# Mutating a helical minibinder against a DUF4440 domain protein

A protein surface that mixes methionine and tyrosine with lysine, glutamate and aspartate poses a double problem: a binder must cover the nonpolar groups without stranding the charged ones away from water. Here that surface belongs to a DUF4440 domain-containing protein from Candidatus Pelagibacterales, and the binder is a 64-residue helical miniprotein. All structures and effects on binding described here come from computation, not from laboratory measurement.

Target sequence: MSILEKLNKAIMEKDGAAAGELVHDDYKMFSHLKGEYVHMGKAGMVEAVSKGMMSPAKYRILFENDEIGFDHAYVTYQDGNTEALMCCWKFKDGKIIEVETGATKIPK

Starting binder: GKLSKESQDSVDEMRKLVPKLSPKKQKKFNKEIDELIEIAKEDDEKGFPKLEYLAFKIYLAVNN

Folding the sequences together gives this model.
């Protein structure tokens, strides 16, 4: 299984520990909307996965190699909002080190 | 105890974001921030991940 396949499995299973094994200690998230990094690192990501914050549907990997990956899902959050979410993932030393997200809101 | 630098940074970021929300959401999230500050003062290893997670929830609320 690829890194992105393993990550999506961990998210669907709410397995924060499994997600944490895939993520570099220096992980950071870049907000497409704000055009800047947001204050959420590995610890917050692991907690969000464990709590079931994200519920992906119709998951697809668009491209993945050893350095970069692109995927898409319809993600429903715990507040009930859903987004069509496209992510660009960066890898270092076989681990996820960065994500940049682009999202389109799905009307309630 | 005291908040670690990392936990304090999460709290500071959330305090910048919360005013962008409705008054009802401000009250809700400020209460959650205060509760997690006390947890993180007692046990930073337990509290810090929860503060980062709460910061992400507030970020989503501001964007939605």
């Amino acid at each position: 299984m690829s890194i992105l396949e393993k990550l999506n499995k961990a998210i669907m299973e709410k397995d924060g520990a499994a997600a944490g094994e895939l993520v570099h200690d220096d992980y950071k998230m870049f907000s497409h909307l704000k055009g800047e990094y947001v204050h959420m690192g590995k610890a917050g990501m692991v907690e969000a996965v464990s709590k079931g914050m994200m519920s992906p549907a119709k998951y697809r990997i668009l491209f993945e190699n050893d350095e970069i990956g692109f995927d898409h899902a319809y993600v429903t959050y715990q507040d009930g909002n859903t987004e069509a979410l496209m992510c660009c993932w960066k890898f270092k030393d076989g681990k996820i080190i960065e994500v940049e997200t682009g999202a389109t809101k799905i009307p309630k | 105890g005291k908040l670690s630098k990392e936990s304090q940074d999460s709290v500071d970021e959330m305090r910048k974001l919360v005013p962008k929300l409705s008054p009802k959401k401000q009250k809700k999230f400020n209460k959650e921030i205060d509760e997690l500050i006390e947890i993180a003062k007692e046990d930073d290893e337990k509290g810090f991940p929860k503060l980062e997670y709460l910061a992400f929830k507030i970020y989503l609320a501001v964007n939605n």

Mutations always refer to the binder, and target residues are identified as such. Each variant is built on and compared with the current lead, the best design up to that point. The first lead is the starting binder, which cannot be placed reliably on the target.

## S10K and F56L

Predicted affinity falls with S10K in helix 1 and F56L in helix 3. The pair adds a positive charge and replaces an aromatic ring with a smaller aliphatic group. Neither design has a dependable binding mode, so contacts cannot explain the loss. The starting binder remains the current lead.

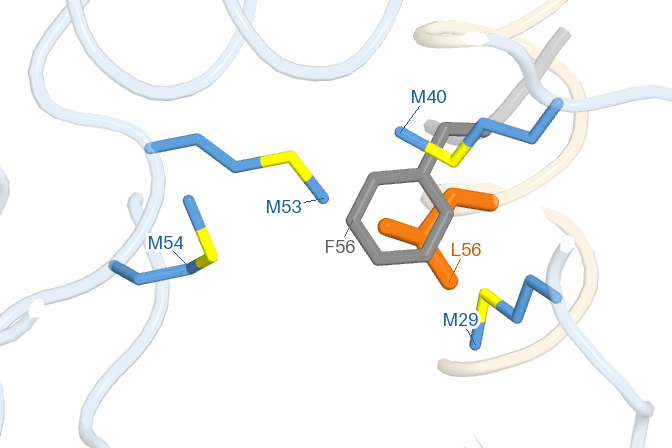
F56L near target M29, M40, M53 and M54, with old side chains gray, new ones orange and target residues blue in all close-ups. The close-ups each come from a single predicted structure, whose polar contacts are dashed; a bond that most other predictions lack is treated as absent in the text.

## E13S and K50F

Combining E13S in helix 1 with K50F in helix 3 is predicted to diminish binding. Two charges give way to a small hydroxyl and a hydrophobic ring, but placement stays uncertain and offers no structural explanation. Both mutations are dropped.

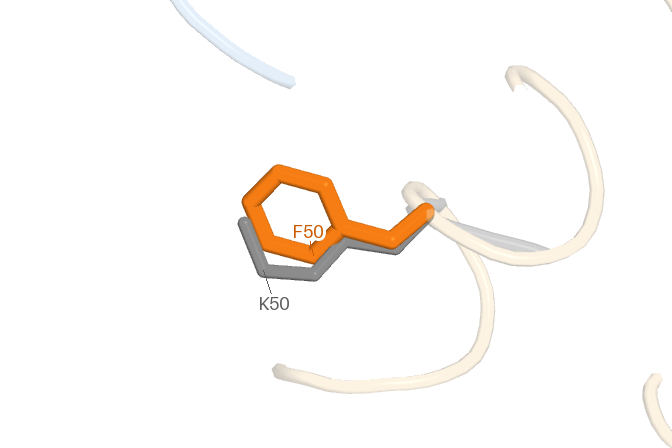
K50F, with the old binder overlaid on the new pose and no target residue close enough to draw.

## K50Y and E52T

With K50Y and E52T, both in helix 3, predicted affinity falls. Two charged side chains become neutral, again without a trustworthy complex in which to judge them. The current lead is unchanged.

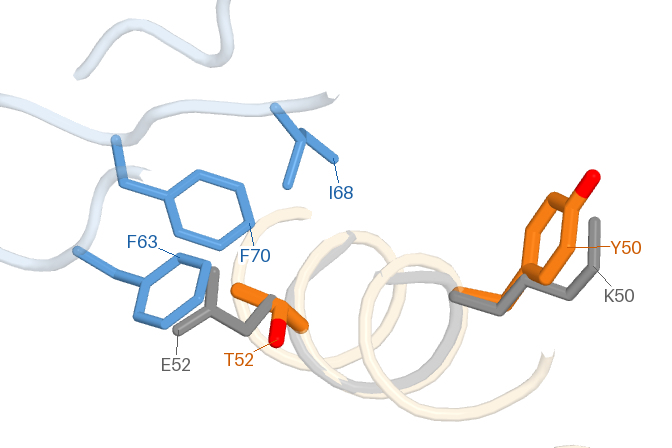
E52T and K50Y near target F63, I68 and F70, with the old binder overlaid on the new pose.

## N63V and N64E

N63V at the end of helix 3 and N64E in the tail leave predicted affinity about level. Binder V63 now rests against target K34, while E64 finds no lasting partner. The new contact brings no clear advantage, and neither mutation is kept.

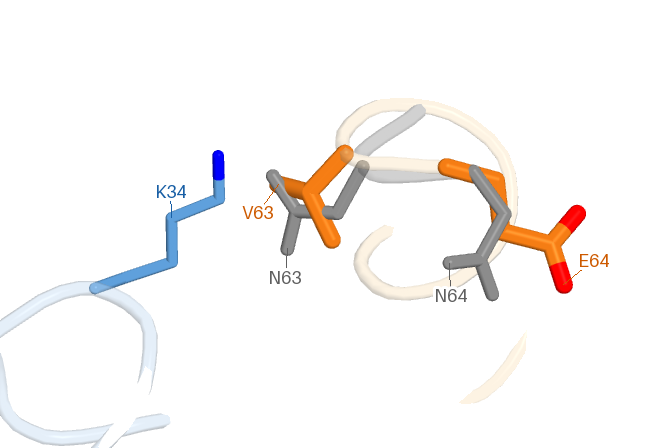
N64E and N63V near target K34, with the old binder overlaid on the new pose.

## A61Y and N64H

A61Y in helix 3 and N64H in the tail are predicted to boost binding. Where the starting binder had no defined interface, Y61 lies against target D79 and hydrogen-bonds to its backbone. Binder H64 contacts target Y77, N81 and E83, hydrogen-bonds to D79 and E83, and bonds through its backbone to K105. Histidine offers a flat ring and hydrogen-bond donors, which plausibly suit this acidic patch. The variant becomes the current lead.

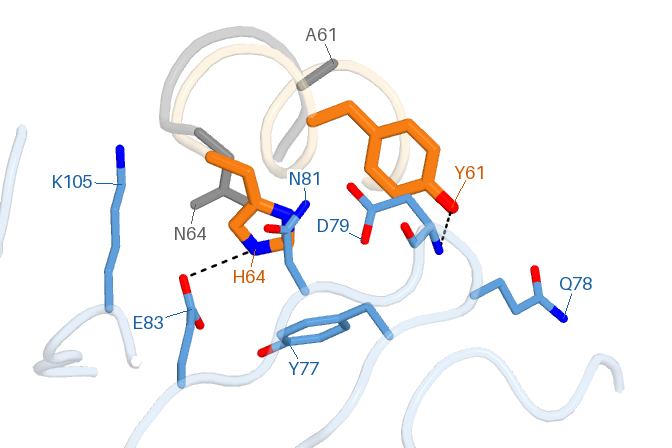
N64H and A61Y beside target Y77, Q78, D79, N81, E83 and K105.

## P49Q and L60R

Predicted affinity falls sharply on introducing P49Q and L60R into helix 3. In the current lead, P49 touches target A43, and L60 covers target M53 and Y77. The variant has no reliable placement. Polar replacements, especially a charged arginine, probably suit these nonpolar contacts poorly, and both are discarded.

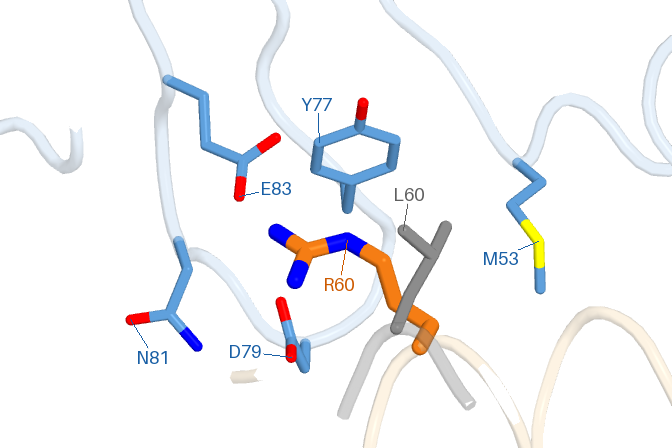
L60R beside target M53, Y77, D79, N81 and E83.

## S10T, E13Y and Y53F

Predicted affinity rises with S10T and E13Y in helix 1 and Y53F in helix 3. Binder S10 hydrogen-bonded to target H39, which T10 only grazes, but Y13 reaches target V38 and H39 where glutamate had no steady partner. Binder F53 keeps the tyrosine's contacts with target E47, A48, K51 and M53, so the hydroxyl appears dispensable.

Elsewhere, binder Y59 shifts from target K34 to S31, H64 gains a hydrogen bond to target N81, and L60 leaves target M53. Added aromatic coverage may contribute to the gain, and all three mutations are carried forward.

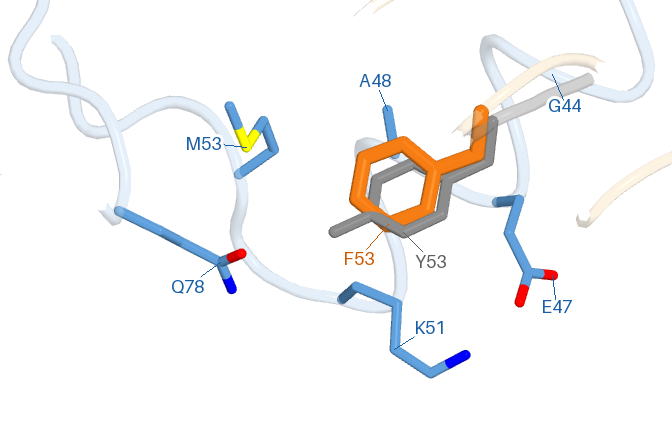
Y53F among target G44, E47, A48, K51, M53 and Q78.

## I58V and Y61A

Shortening two helix 3 side chains, through I58V and Y61A, is predicted to boost binding. Position 58 has no persistent target contact either way, and Y61 by now only brushes target D79, a contact that alanine gives up. The contacts do not explain the gain, though it suggests the tyrosine is unnecessary. This variant becomes the current lead.

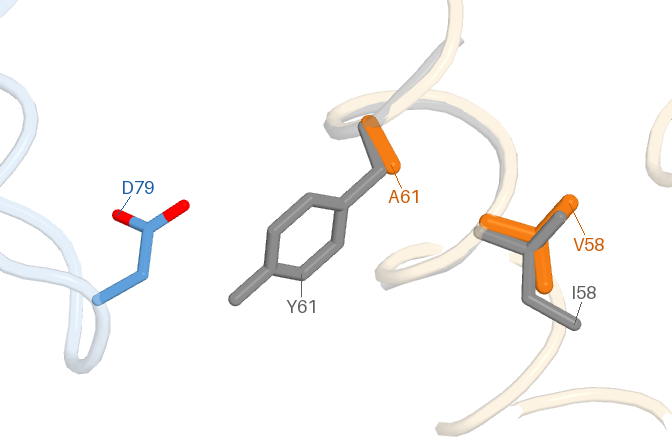
Y61A and I58V, with target D79.

## F56M, Y59Q and N63Y

A steep fall in predicted affinity follows F56M, Y59Q and N63Y in helix 3. Binder F56 had nestled among target M29, M40, M53 and Y77. Binder Y59 lay against target V38 and S31, hydrogen-bonding to the serine, and N63 touched target L33. The variant loses its defined binding mode, perhaps because flexible chains cannot replace two broad, rigid rings. None of the mutations is retained.

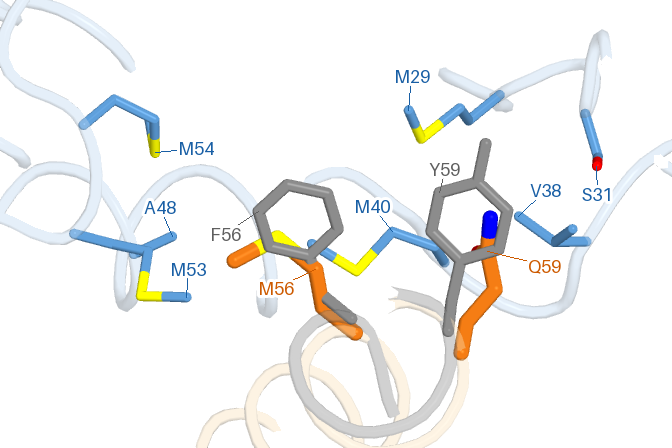
F56M and Y59Q near target M29, S31, V38, M40, A48, M53 and M54.

## K46E and A55V

K46E and A55V, in helix 3, are predicted to diminish binding. Binder A55 skims target H39, and valine adds only glancing contacts with target V38 and M40. Position 46 stays off the target, but binder K50 loses its salt bridge to target E47, along with its proximity to the like-charged K51, and H64 leaves target Y77. The charge reversal may act indirectly, though the pair does not isolate it. The current lead stands.

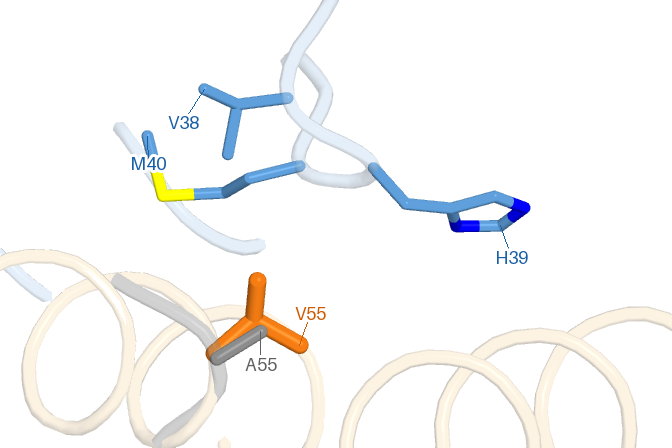
A55V beside target V38, H39 and M40.

## E52Q and Y59Q

Predicted affinity falls heavily with E52Q and Y59Q in helix 3. Binder Q52 preserves the glutamate's contacts with target M40, G41 and G44, including hydrogen bonds to the glycine backbones. Binder Q59, however, loses target S31 and scarcely reaches V38, while H64 leaves target Y77. The missing tyrosine is the more visible defect, although the lost charge at 52 could also matter. Both mutations are dropped.

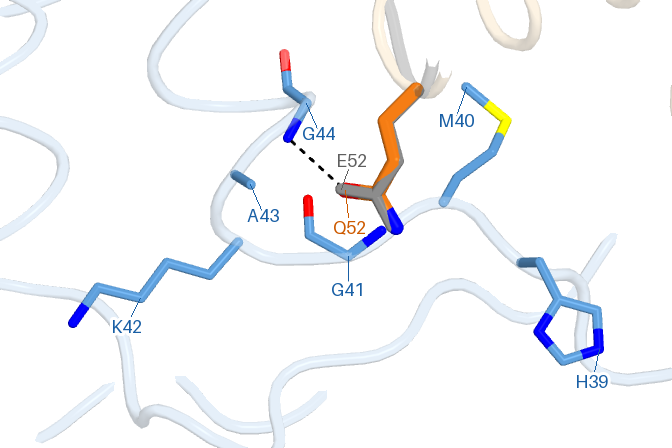
E52Q beside target H39, M40, G41, K42, A43 and G44.

## M14L and A55V

Pairing M14L in helix 1 with A55V in helix 3 is predicted to boost binding. Position 14 makes no steady target contact before or after. Binder V55 settles against target M40, where alanine only skimmed H39, and F56 extends its contacts to target M54. Closer packing against methionines may help, but A55V also appeared in a variant that fared worse, so its value may depend on its companion. Both mutations join the current lead.

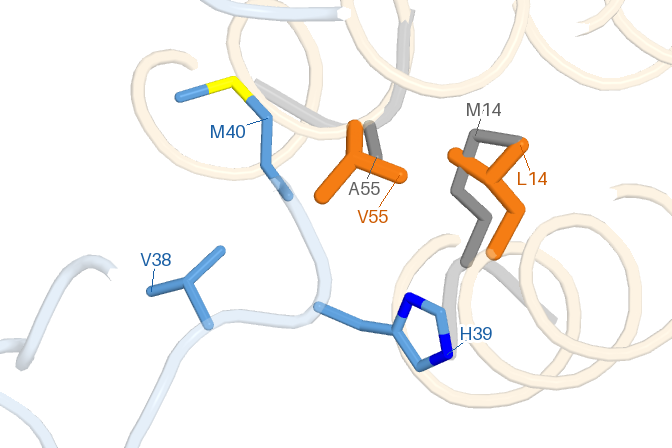
A55V and M14L, with target V38, H39 and M40.

## T10G and F53Y

T10G in helix 1 and F53Y in helix 3 are predicted to diminish binding greatly. Glycine gives up the light touch on target H39. Binder Y53 keeps the phenylalanine's contacts and adds a hydrogen bond to target Q78, while F56 trades target Y77 for A48. The hydroxyl may draw the helix into a poorer fit, and glycine may destabilize helix 1. The current lead is retained.

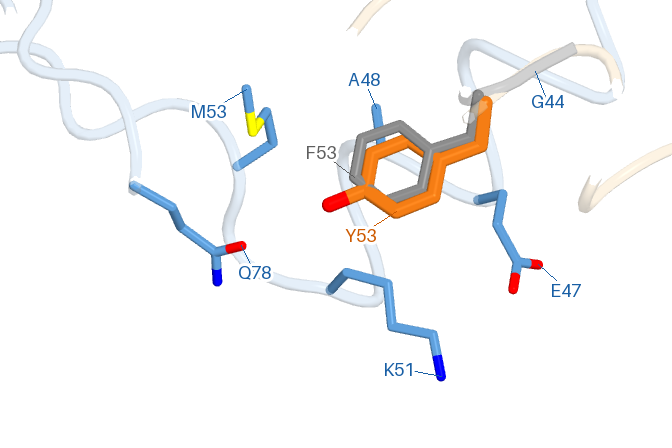
F53Y among target G44, E47, A48, K51, M53 and Q78.

## L17A and N63F

Predicted affinity hardly moves with L17A in helix 1 and N63F in helix 3. Neither residue at 17 engages the target. Binder F63 keeps the asparagine's contact with target L33 and adds E83, A103 and K105. Binder T10 and V55 close on target H39, but H64 loses its hydrogen bond to target N81. The broader contact yields no net benefit, and the pair is set aside.

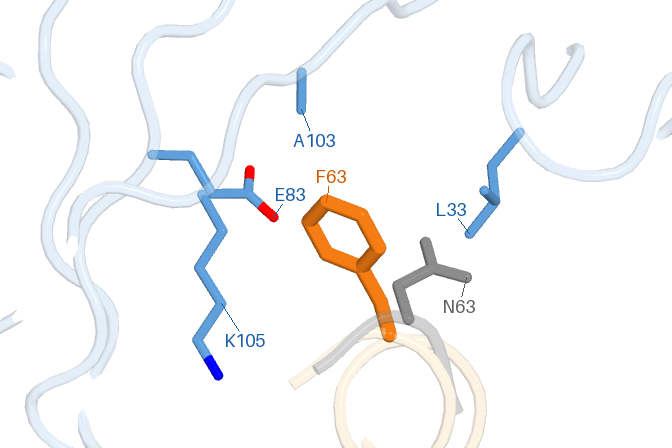
N63F beside target L33, E83, A103 and K105.

## L17Q and L60I

With L17Q in helix 1 and L60I in helix 3, predicted affinity rises. Glutamine hydrogen-bonds to target K34, which leucine did not engage. Binder I60 touches both target M53 and Y77, whereas L60 reached only Y77. Binder T10 now rests on target H39 and hydrogen-bonds to it, although H64 loses its bond to target N81. A polar partner for the lysine and a better-shaped hydrophobic group could each help. The variant becomes the current lead.

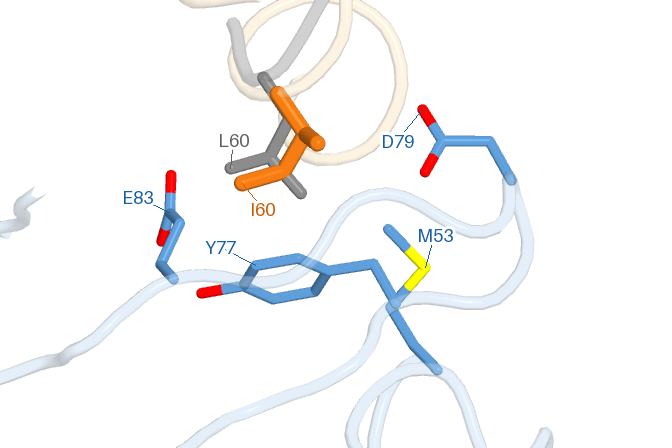
L60I beside target M53, Y77, D79 and E83.

## P49A, K50D and I60L

P49A, K50D and I60L, all in helix 3, bring a large fall in predicted affinity. Alanine only grazes target A43, G44 and E47, where proline sat firmly against A43 and E47. Binder K50 paired with target E47 while lying near K51; D50 reverses this, pairing with K51 beside the like-charged E47. Leucine at 60 loses target M53.

Binder T10 also loses its hydrogen bond to target H39, E52 loosens from target G44, and Y59 switches its hydrogen bond from target S31 to T101. These changes suggest a less snug interface overall, and the variant is discarded.

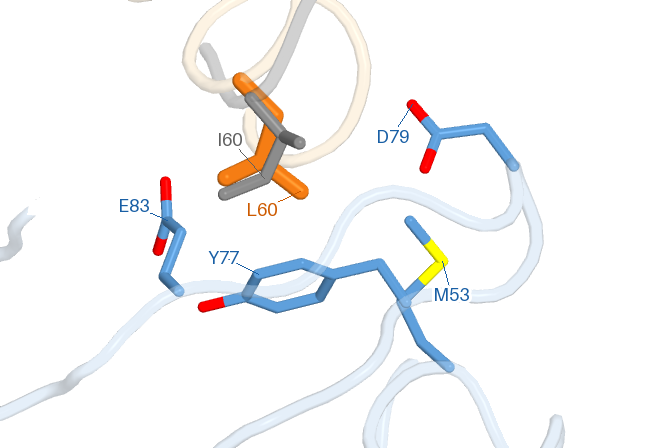
I60L beside target M53, Y77, D79 and E83.

## K20W, F53Y and H64D

K20W in helix 1, F53Y in helix 3 and H64D in the tail are predicted to diminish binding severely. Tryptophan replaces a like-charge approach to target K34 with direct contact, and Y53 again bonds to target Q78. Binder D64 forms a salt bridge with target K105 and a hydrogen bond to N81, but gives up the histidine's bond to target E83 and lies near the acidic D79.

Binder Y13, V55 and F56 gain contacts, while T10 leaves target H39 and Y59 loses its bond to target S31. Charge repulsion and the restored hydroxyl are both plausible costs. The current lead is unchanged.

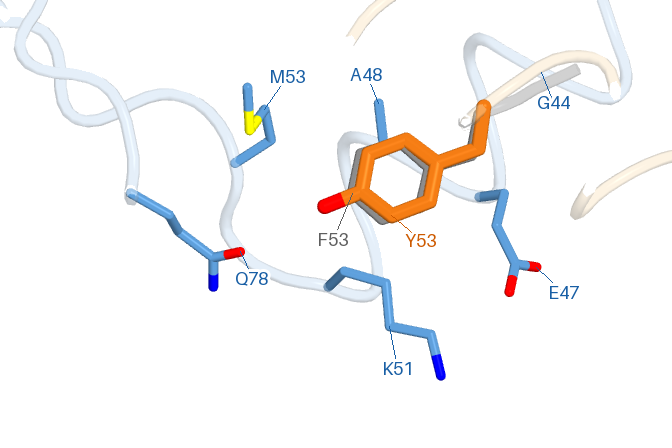
F53Y with target G44, E47, A48, K51, M53 and Q78.

## F56E and I60K

Predicted affinity falls drastically with F56E and I60K in helix 3. Binder F56 had contacted target M29, M40, M53, M54 and Y77, with I60 sharing M53 and Y77. The variant cannot be positioned with confidence, probably because burying charges against this hydrophobic patch is costly. Neither mutation is kept.

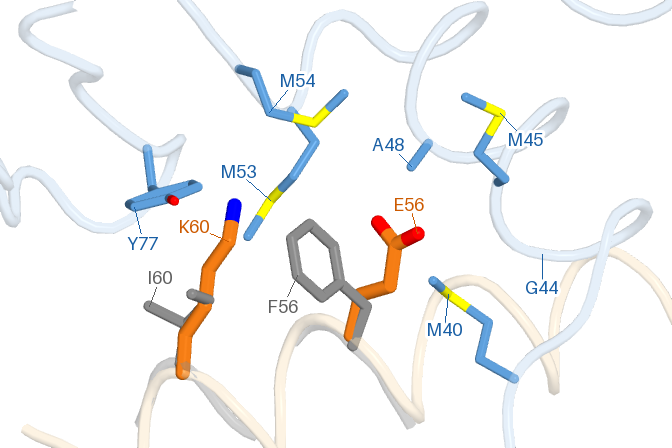
F56E and I60K near target M40, G44, M45, A48, M53, M54 and Y77, with the variant overlaid on the earlier pose.

## P49L and E52H

P49L and E52H, in helix 3, are predicted to diminish binding substantially. Binder P49 had rested on target A43 and E47, while E52 lay against target M40 and hydrogen-bonded to the backbones of G41 and G44. No dependable binding mode remains. Leucine and a histidine ring may fit poorly this close to the target backbone, and both are dropped.

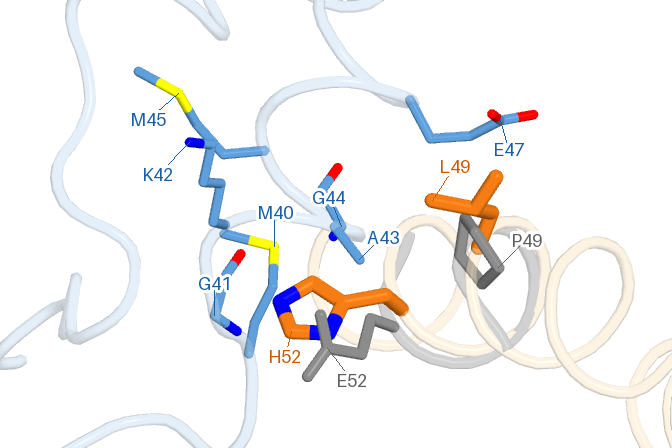
E52H and P49L near target M40, G41, K42, A43, G44, M45 and E47, with the variant overlaid on the earlier pose.

## The resulting design

The best design overall is the variant that introduced L17Q and L60I. It differs from the start by S10T, E13Y, M14L, L17Q, Y53F, A55V, I58V, L60I and N64H. Its predicted affinity is far higher, and its interface is modelled with confidence.

Final binder: GKLSKESQDTVDYLRKQVPKLSPKKQKKFNKEIDELIEIAKEDDEKGFPKLEFLVFKVYIAVNH

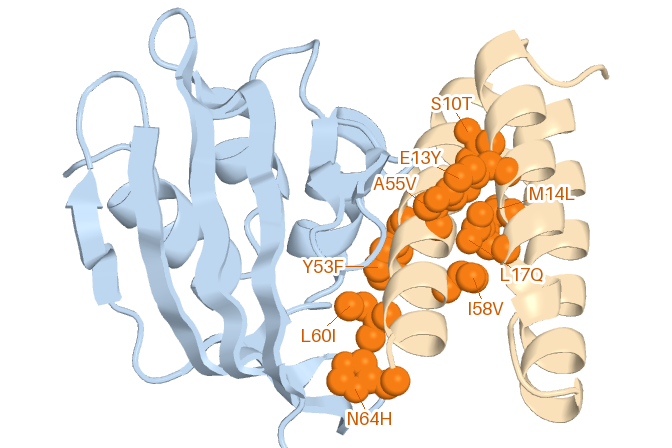
The whole final complex, with the target pale blue, the binder pale orange and side chains that differ from the start as orange spheres.

## What this target wants from a binder

The predictions favor a hydrophobic face on helix 3 with polar contacts around it, although every variant combines mutations, so individual preferences are inferences. At the center, binder F56 covers target M29, M40, M53, M54 and Y77, supported by the branched I60. Binder F53 supplies a ring without a hydroxyl against target A48, M53 and their charged neighbors, while Y59 uses its ring against target M29 and V38 and hydrogen-bonds to S31.

Along the target helix, the predictions favor compact P49, E52 bonding to the glycine backbones, and K50 paired with target E47. At the other end, binder H64 suits target E83 and its neighbors. On helix 1, T10 and Y13 meet target H39, as does V55 from helix 3, and Q17 offers a neutral hydrogen-bond partner to target K34.

The predictions disfavor charges at binder positions 56 and 60, loss of the rings at 56 and 59, a return to tyrosine at 53, and replacement of P49. Acidic residues at 50 and 64 also warrant caution, since each gains a salt bridge only by approaching another acid on the target.